User: How does my starting minibinder sit on its target, a MarR family transcriptional regulator from Natrialbaceae?

Target: MGTALVTMSSQKQRSEPRIEPIPDELDSAQAKLVYLCLEATGGATADDLGDLLAMKQLSILSLLNTLSSEDLIERRGEEYVVAN

Starting design: SSEEELRWKRLLRSYLSFIREILREVYGEEGDPEEFLGVDAEDLSPEEWQRILEDLAEQTPNPMLRALFVVLAARTRAFIIRMKRAAAQ

Modelled complex:
């Protein structure tokens, strides 16, 4: 688990991490964490996020829907990326 | 500068608050993040914080906590790089 996340952070092109505080509009700690994982990896699939965080797919999809409804992420094919 | 230090202190406080939230999700109980991490936030530089996060990511078996420490380390690295670029100008 830690090896995959570290590999994604060091090898895959990723969105440049924001310096600002974590977005306040997110009520869920898990939603914030998913957002930061997408930021660090530069993009991931729901399957990747579930494997990385040891979370069920329905939970990941619900968090992704929340993030998308706040315009914080967008879908590009099978992957989700941080918006803007 | 004192503006950079204030910015760092605000950021660190935000990270500690977030760690508290995740610890509650993982362990189901309220905990003091400074006690859990074995740190005194008033004494931490960004570089010391990054090192602590990297060490925790190496040692922590829980995948959600490990992911947390890795992503916060990445954000801390971005802050350090920006801080050094500003100082070089």
């Amino acid at each position: 688990m830690g090896t995959a996340l570290v590999t994604m952070s060091s090898q895959k092109q990723r969105s440049e991490p924001r310096i600002e505080p974590i977005p306040d509009e997110l009520d869920s700690a898990q939603a914030k964490l998913v957002y930061l994982c997408l930021e660090a990896t530069g993009g991931a699939t729901a399957d990747d996020l579930g494997d990385l965080l040891a979370m069920k797919q329905l939970s990941i999809l619900s968090l992704l829907n929340t993030l998308s409804s706040e315009d914080l992420i967008e879908r590009r094919g099978e992957e989700y990326v941080v918006a803007n | 500068s004192s503006e950079e230090e204030l910015r760092w202190k605000r950021l660190l406080r935000s990270y500690l608050s977030f760690i508290r939230e995740i610890l509650r999700e993982v362990y189901g109980e309220e905990g003091d993040p400074e006690e859990f991490l074995g740190v005194d936030a008033e004494d931490l530089s960004p570089e010391e914080w990054q090192r602590i996060l990297e060490d925790l990511a190496e040692q922590t078996p829980n995948p959600m906590l490990r992911a947390l420490f890795v992503v916060l380390a990445a954000r801390t690295r971005a802050f350090i790089i920006r801080m050094k670029r500003a100082a070089a100008q």

Advisor: All structures and binding effects here are computed, not measured. The binder docks through helices 1 and 4. On helix 1, F18 nestles among target I22, A29, K32, L33 and L36, while E21 pairs with target K32. On helix 4, M64, L68 and V71 cover a hydrophobic patch around target L33 and L36, and R75 forms a salt bridge with target E39. This design is the first baseline.

User: If E21→V + V71→M were adopted, would it be worth keeping?

Advisor: No, predicted binding declines sharply, and no reliable pose emerges. Valine cannot keep E21's salt bridge to target K32, and methionine may crowd target L36 and C37, where V71 fits. Either could be responsible.

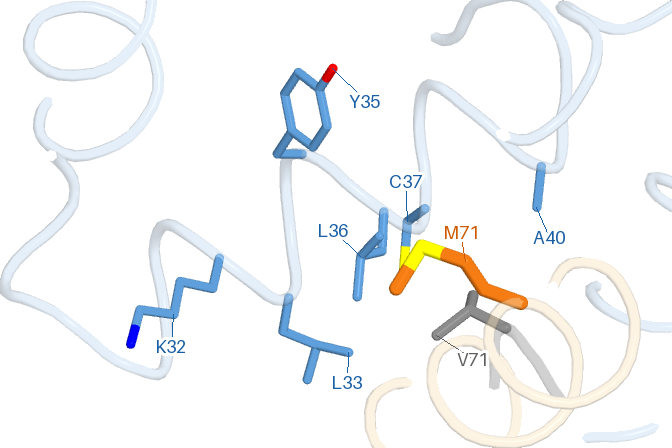
V71→M is overlaid on the earlier pose near target L36 and C37, with the old side chain gray, the new one orange and target residues blue. Throughout, dashed lines are the polar contacts of just the one model drawn; the discussion ignores those that don't recur across predictions.

User: So if I introduce F18→N + V70→A + R75→A, does binding go down?

Advisor: Yes, it is predicted to drop steeply, with the docking left uncertain. The binder gives up F18's well-surrounded ring, R75's charge opposite target E39 and V70's bulk against target L5, probably too much to lose together.

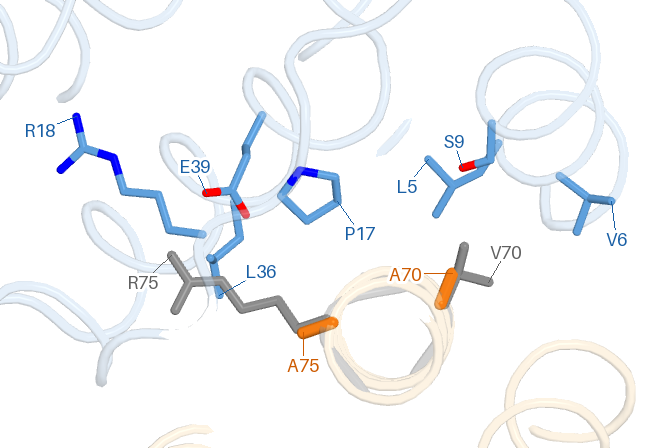
R75→A and V70→A are overlaid on the earlier pose near target L5, R18, L36 and E39.

User: Quick question: does S14→R + L68→F make it bind better?

Advisor: No, modelled binding is far worse, with no dependable placement. Binder S14 has no stable contact in the baseline, and L68 rests on target L33. Both replacements are larger, so crowding is plausible.

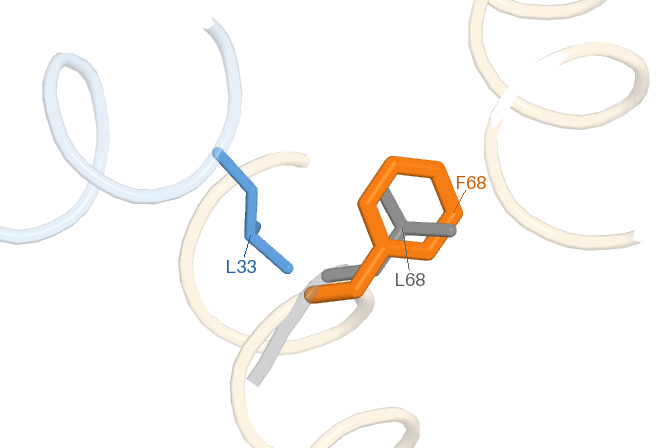
L68→F is overlaid on the earlier pose beside target L33.

User: Would V71→A + A74→V be worth keeping?

Advisor: Not especially; predicted binding barely changes, so the baseline stays. A71 keeps target L36 but loses C37, while V74 packs against target P17 and A40, where alanine only grazes P17. The gain may offset the loss.

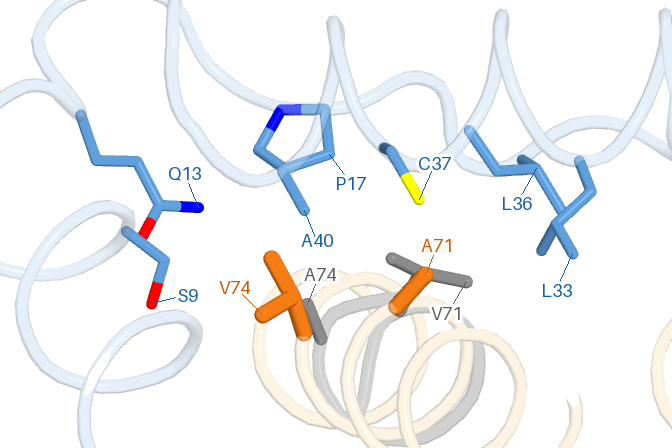
V71→A and A74→V are shown with target P17, L36, C37 and A40.

User: If I introduce L11→I + A78→V, does binding go down?

Advisor: Yes, the computed drop is large. I11 presses more closely on target I19 and P21, and position 78 trades target P17 for I19. The pose shifts and binder R82 loses target I19, but these contacts don't clearly explain such a fall.

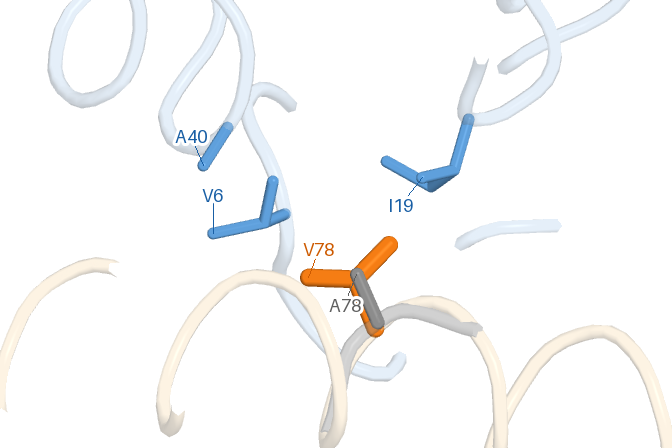
A78→V is shown near target I19 and A40, with the old binder overlaid on the new pose.

User: Does E21→Y + M64→L + R66→I improve binding?

Advisor: No, it is expected to be much weaker, and no convincing pose appears. Tyrosine removes the charge facing target K32, leucine may fit target L33 and M55 less well than flexible methionine, and R66's contact with target G2 is also at stake.

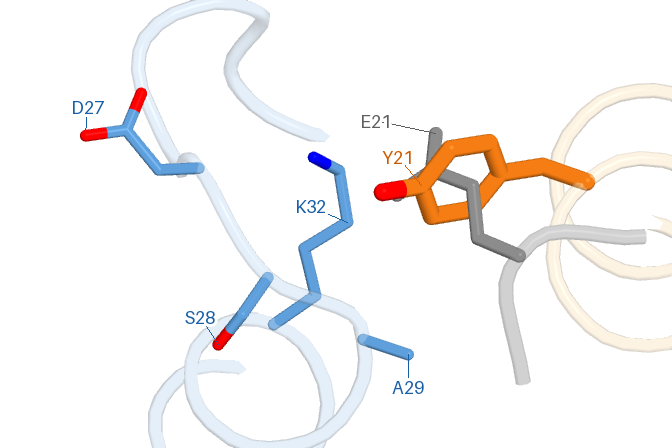
E21→Y is shown with target D27, S28, A29 and K32.

User: If L11→A + A67→Q were adopted, would it help?

Advisor: No, predicted binding declines greatly. Q67 packs against target L52 and L53, beside which alanine makes little contact, but A11 loses leucine's light touch on target I19 and P21. That loss, or burying a polar amide among leucines, may be the cost.

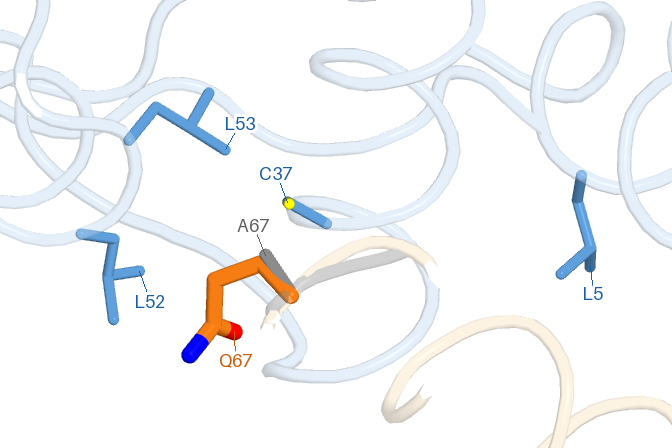
A67→Q is shown with target L5, C37, L52 and L53.

User: So with E21→P + V71→S + L72→M, does binding go down?

Advisor: Yes, it falls heavily in the prediction, which settles on no clear pose. Proline can disrupt helix 1 and cannot pair with target K32, while serine puts a polar group against target L36 and C37. Binder L72 only brushes target L36, so its role is unclear.

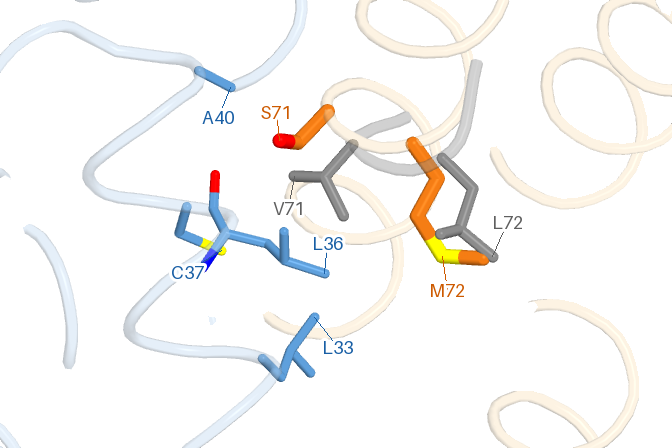
V71→S and L72→M are overlaid on the earlier pose near target L33, L36, C37 and A40.

User: Quick question: does I22→L + A74→N + R82→E make it bind better?

Advisor: Yes, predicted binding goes up, and this becomes the baseline. Where R82 simply leans on target I19, E82 hydrogen-bonds to its backbone and forms a salt bridge with target R18. Binder L22 adds target Q30, N74 just grazes target A40, and binder R7 now reaches the target I19 backbone. Charge matching is a likely contributor, though no change is isolated.

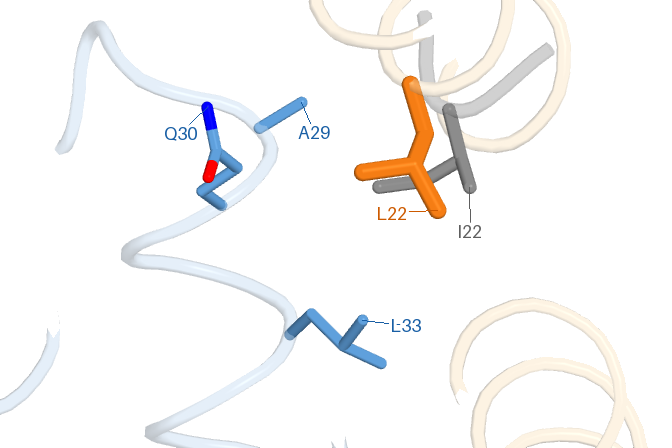
Binder I22→L is shown with target A29, Q30 and L33.

User: Would E4→W + R7→Y + E25→W be worth adopting?

Advisor: No, modelled binding declines severely. W4 loses a salt bridge to target R18, and Y7 keeps only the bond to the target I19 backbone. W25 rests on target Q30 but forfeits E25's hydrogen bonds to target S28, A29 and Q30. A carboxylate probably suits the start of that target helix, where backbone amides need partners.

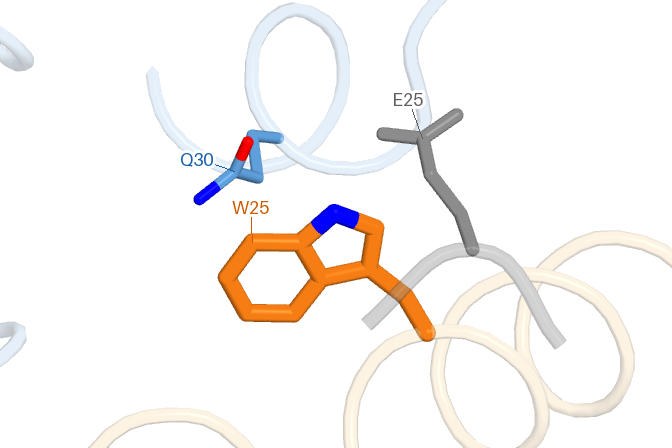
E25→W is shown beside target Q30, with the old binder overlaid on the new pose.

User: If I introduce R7→E + L68→I + R85→K, does binding go down?

Advisor: Yes, a steep drop is predicted. E7 removes a like-charge pairing with target R18, but also the packing there and the bond to the target I19 backbone, which binder E82 loses too. K85 drops a salt bridge to target E16, while I68 still meets target L33. Loosening this loop may outweigh the relieved repulsion.

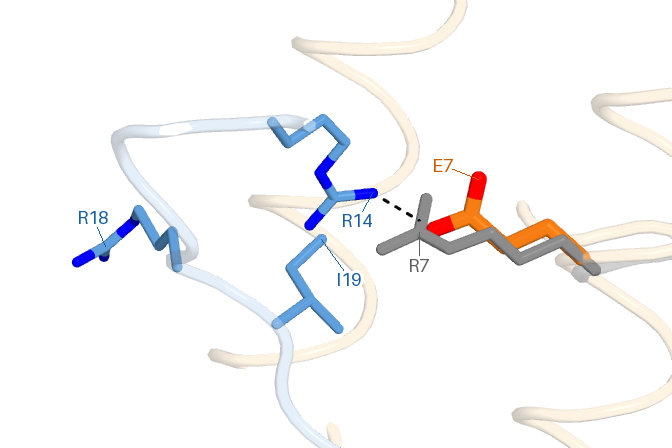
R7→E is shown with target R14, R18 and I19.

User: Does F36→V + L68→A make it bind better?

Advisor: Yes, computed binding improves, and both changes join the baseline. Binder position 36 lies off the interface, and A68 retains only a trace of leucine's contact with target L33. Elsewhere, binder L11 and S14 gain contacts along target E20, P21 and I22. Smaller side chains may let the helices settle differently, but the cause is uncertain.

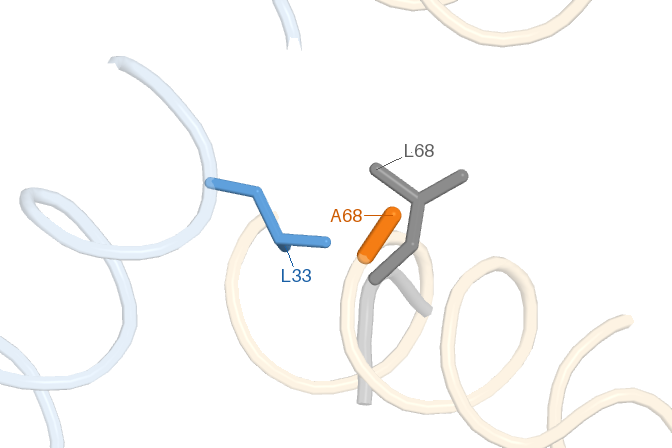
L68→A is shown beside target L33.

User: If M64→L + A68→Q were adopted, would it be worth keeping?

Advisor: No, predicted binding is far poorer, with no trustworthy pose. M64 fits among target Q30, L33 and M55, where branched leucine may not, and glutamine brings polar bulk toward target L33. Both rounds containing M64→L fare badly, though neither tests it alone.

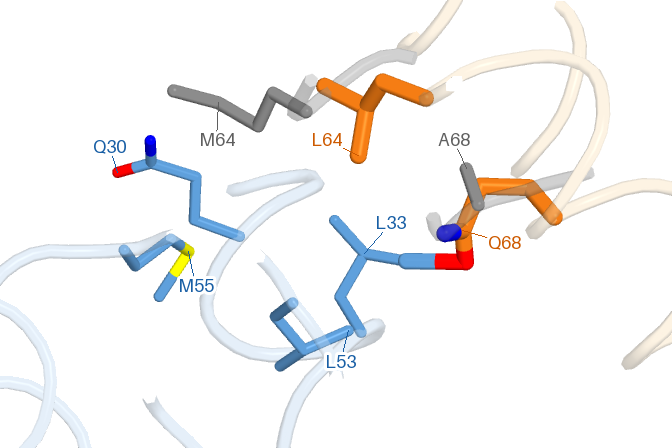
M64→L and A68→Q are shown with target Q30, L33, L53 and M55.

User: So if I introduce P63→Y + A67→L + R75→K, does binding go down?

Advisor: Yes, it is expected to fall sharply. Y63 and L67 add packing around target L52 and L53. K75 keeps the salt bridge to target E39 but loses arginine's bond to the target E20 backbone. Binder V71 also loses target C37, so the added bulk may disturb the fit.

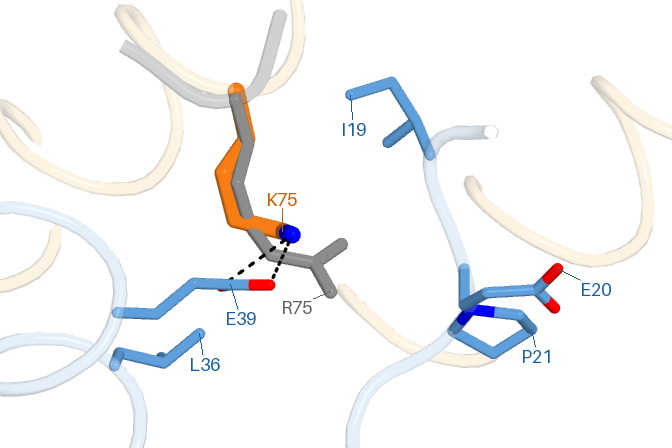
R75→K is shown with target E20, L36 and E39.

User: Quick question: does R13→E + A78→R improve binding?

Advisor: No, predicted binding stays about the same, and the baseline stands. Binder position 13 has no lasting contact either way, and R78 lies against target I19 as alanine does, apparently adding little.

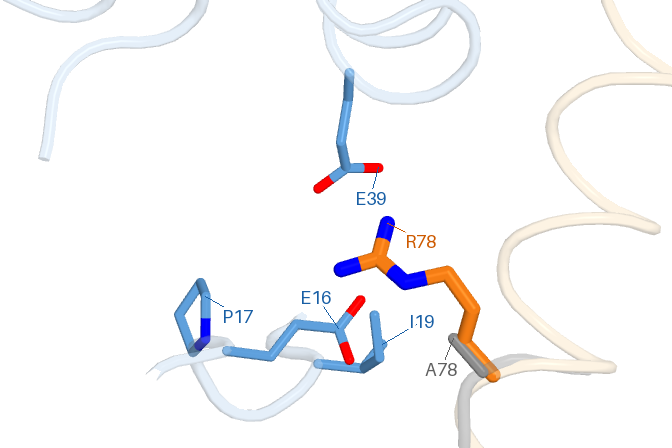
A78→R is shown with target E16, P17, I19 and E39.

User: Would I19→L + V71→A + N74→V in the binder be worth keeping?

Advisor: Not especially; modelled binding hardly moves, so none is kept. Binder L19 stays off the interface. A71 retains target L36 but releases C37 and A40, while V74 takes up target A40, again suggesting compensation between neighbouring helical turns.

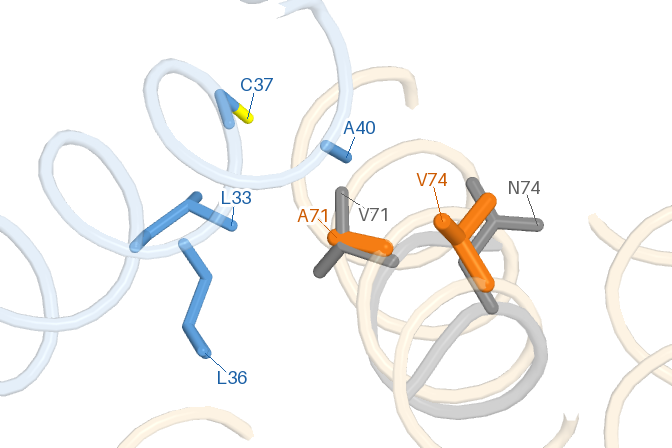
V71→A and N74→V are shown with target L33, L36, C37 and A40.

User: With L22→M + V71→F + R75→Y, does binding go down?

Advisor: Yes, the predicted loss is large. M22 still meets target A29, and F71 reaches target L33 and L53 but leaves L36. Y75 hydrogen-bonds to target E39, without arginine's salt bridge or bond to the target E20 backbone. Binder E25 also loses bonds to target S28 and Q30. Extra aromatic packing seemingly cannot replace these polar links.

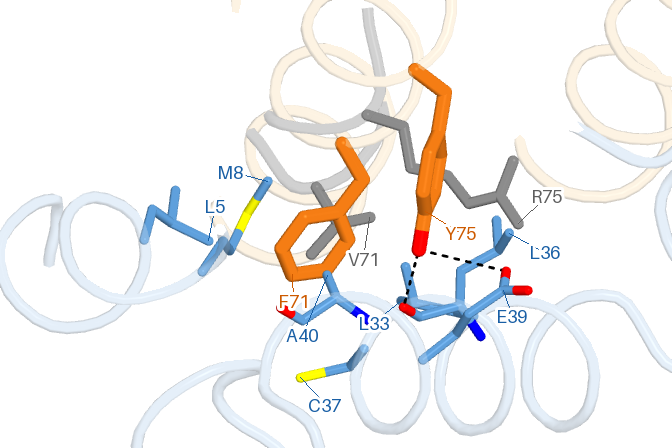
V71→F and R75→Y are shown with target L33, L36, C37, E39 and A40.

User: Does E35→D + N74→V make it bind better?

Advisor: No, computed binding holds roughly steady, leaving the baseline in place. Binder position 35 makes no regular contact, and either side chain at 74 only skims target A40.

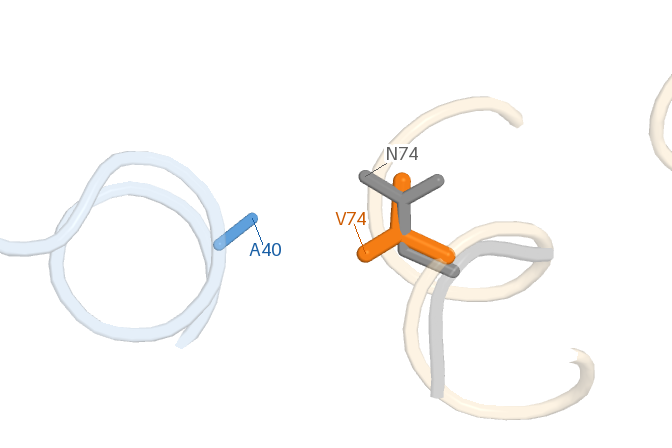
N74→V is shown beside target A40.

User: Which design comes out best, and what does this target want?

Advisor: The best carries I22→L + F36→V + L68→A + A74→N + R82→E and is predicted to bind far better than the start, in a well-defined pose.

Final design: SSEEELRWKRLLRSYLSFIRELLREVYGEEGDPEEVLGVDAEDLSPEEWQRILEDLAEQTPNPMLRAAFVVLANRTRAFIIEMKRAAAQ

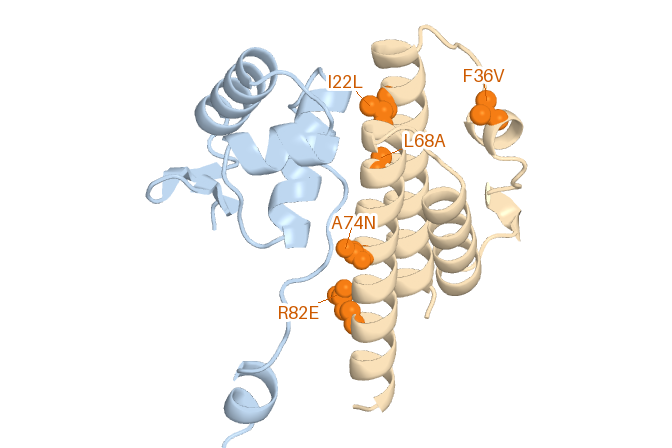
The final complex shows the target in pale blue and the binder in pale orange, with side chains that differ from the start as orange spheres.

The predictions favor a closely fitted hydrophobic centre: aromatic F18 among target I22, L33 and L36, flexible M64 beside target M55, and compact V71 against target L36, C37 and A40. Alanine at 71 is tolerated alongside valine at 74, and the best design has small residues at 67 and 68.

Around that centre, they favor matched polar partners: binder E21 with target K32, E25 with target S28 to Q30, R75 with target E39 and the E20 backbone, and E82 with target R18. Binder R7, L11 and S14 hold the target loop from R18 to I22.

They disfavor designs that remove those polar links or put bulky or polar side chains at binder positions 67, 68 and 71, even when new contacts appear. Because every round combines changes, these preferences for individual positions remain inferences.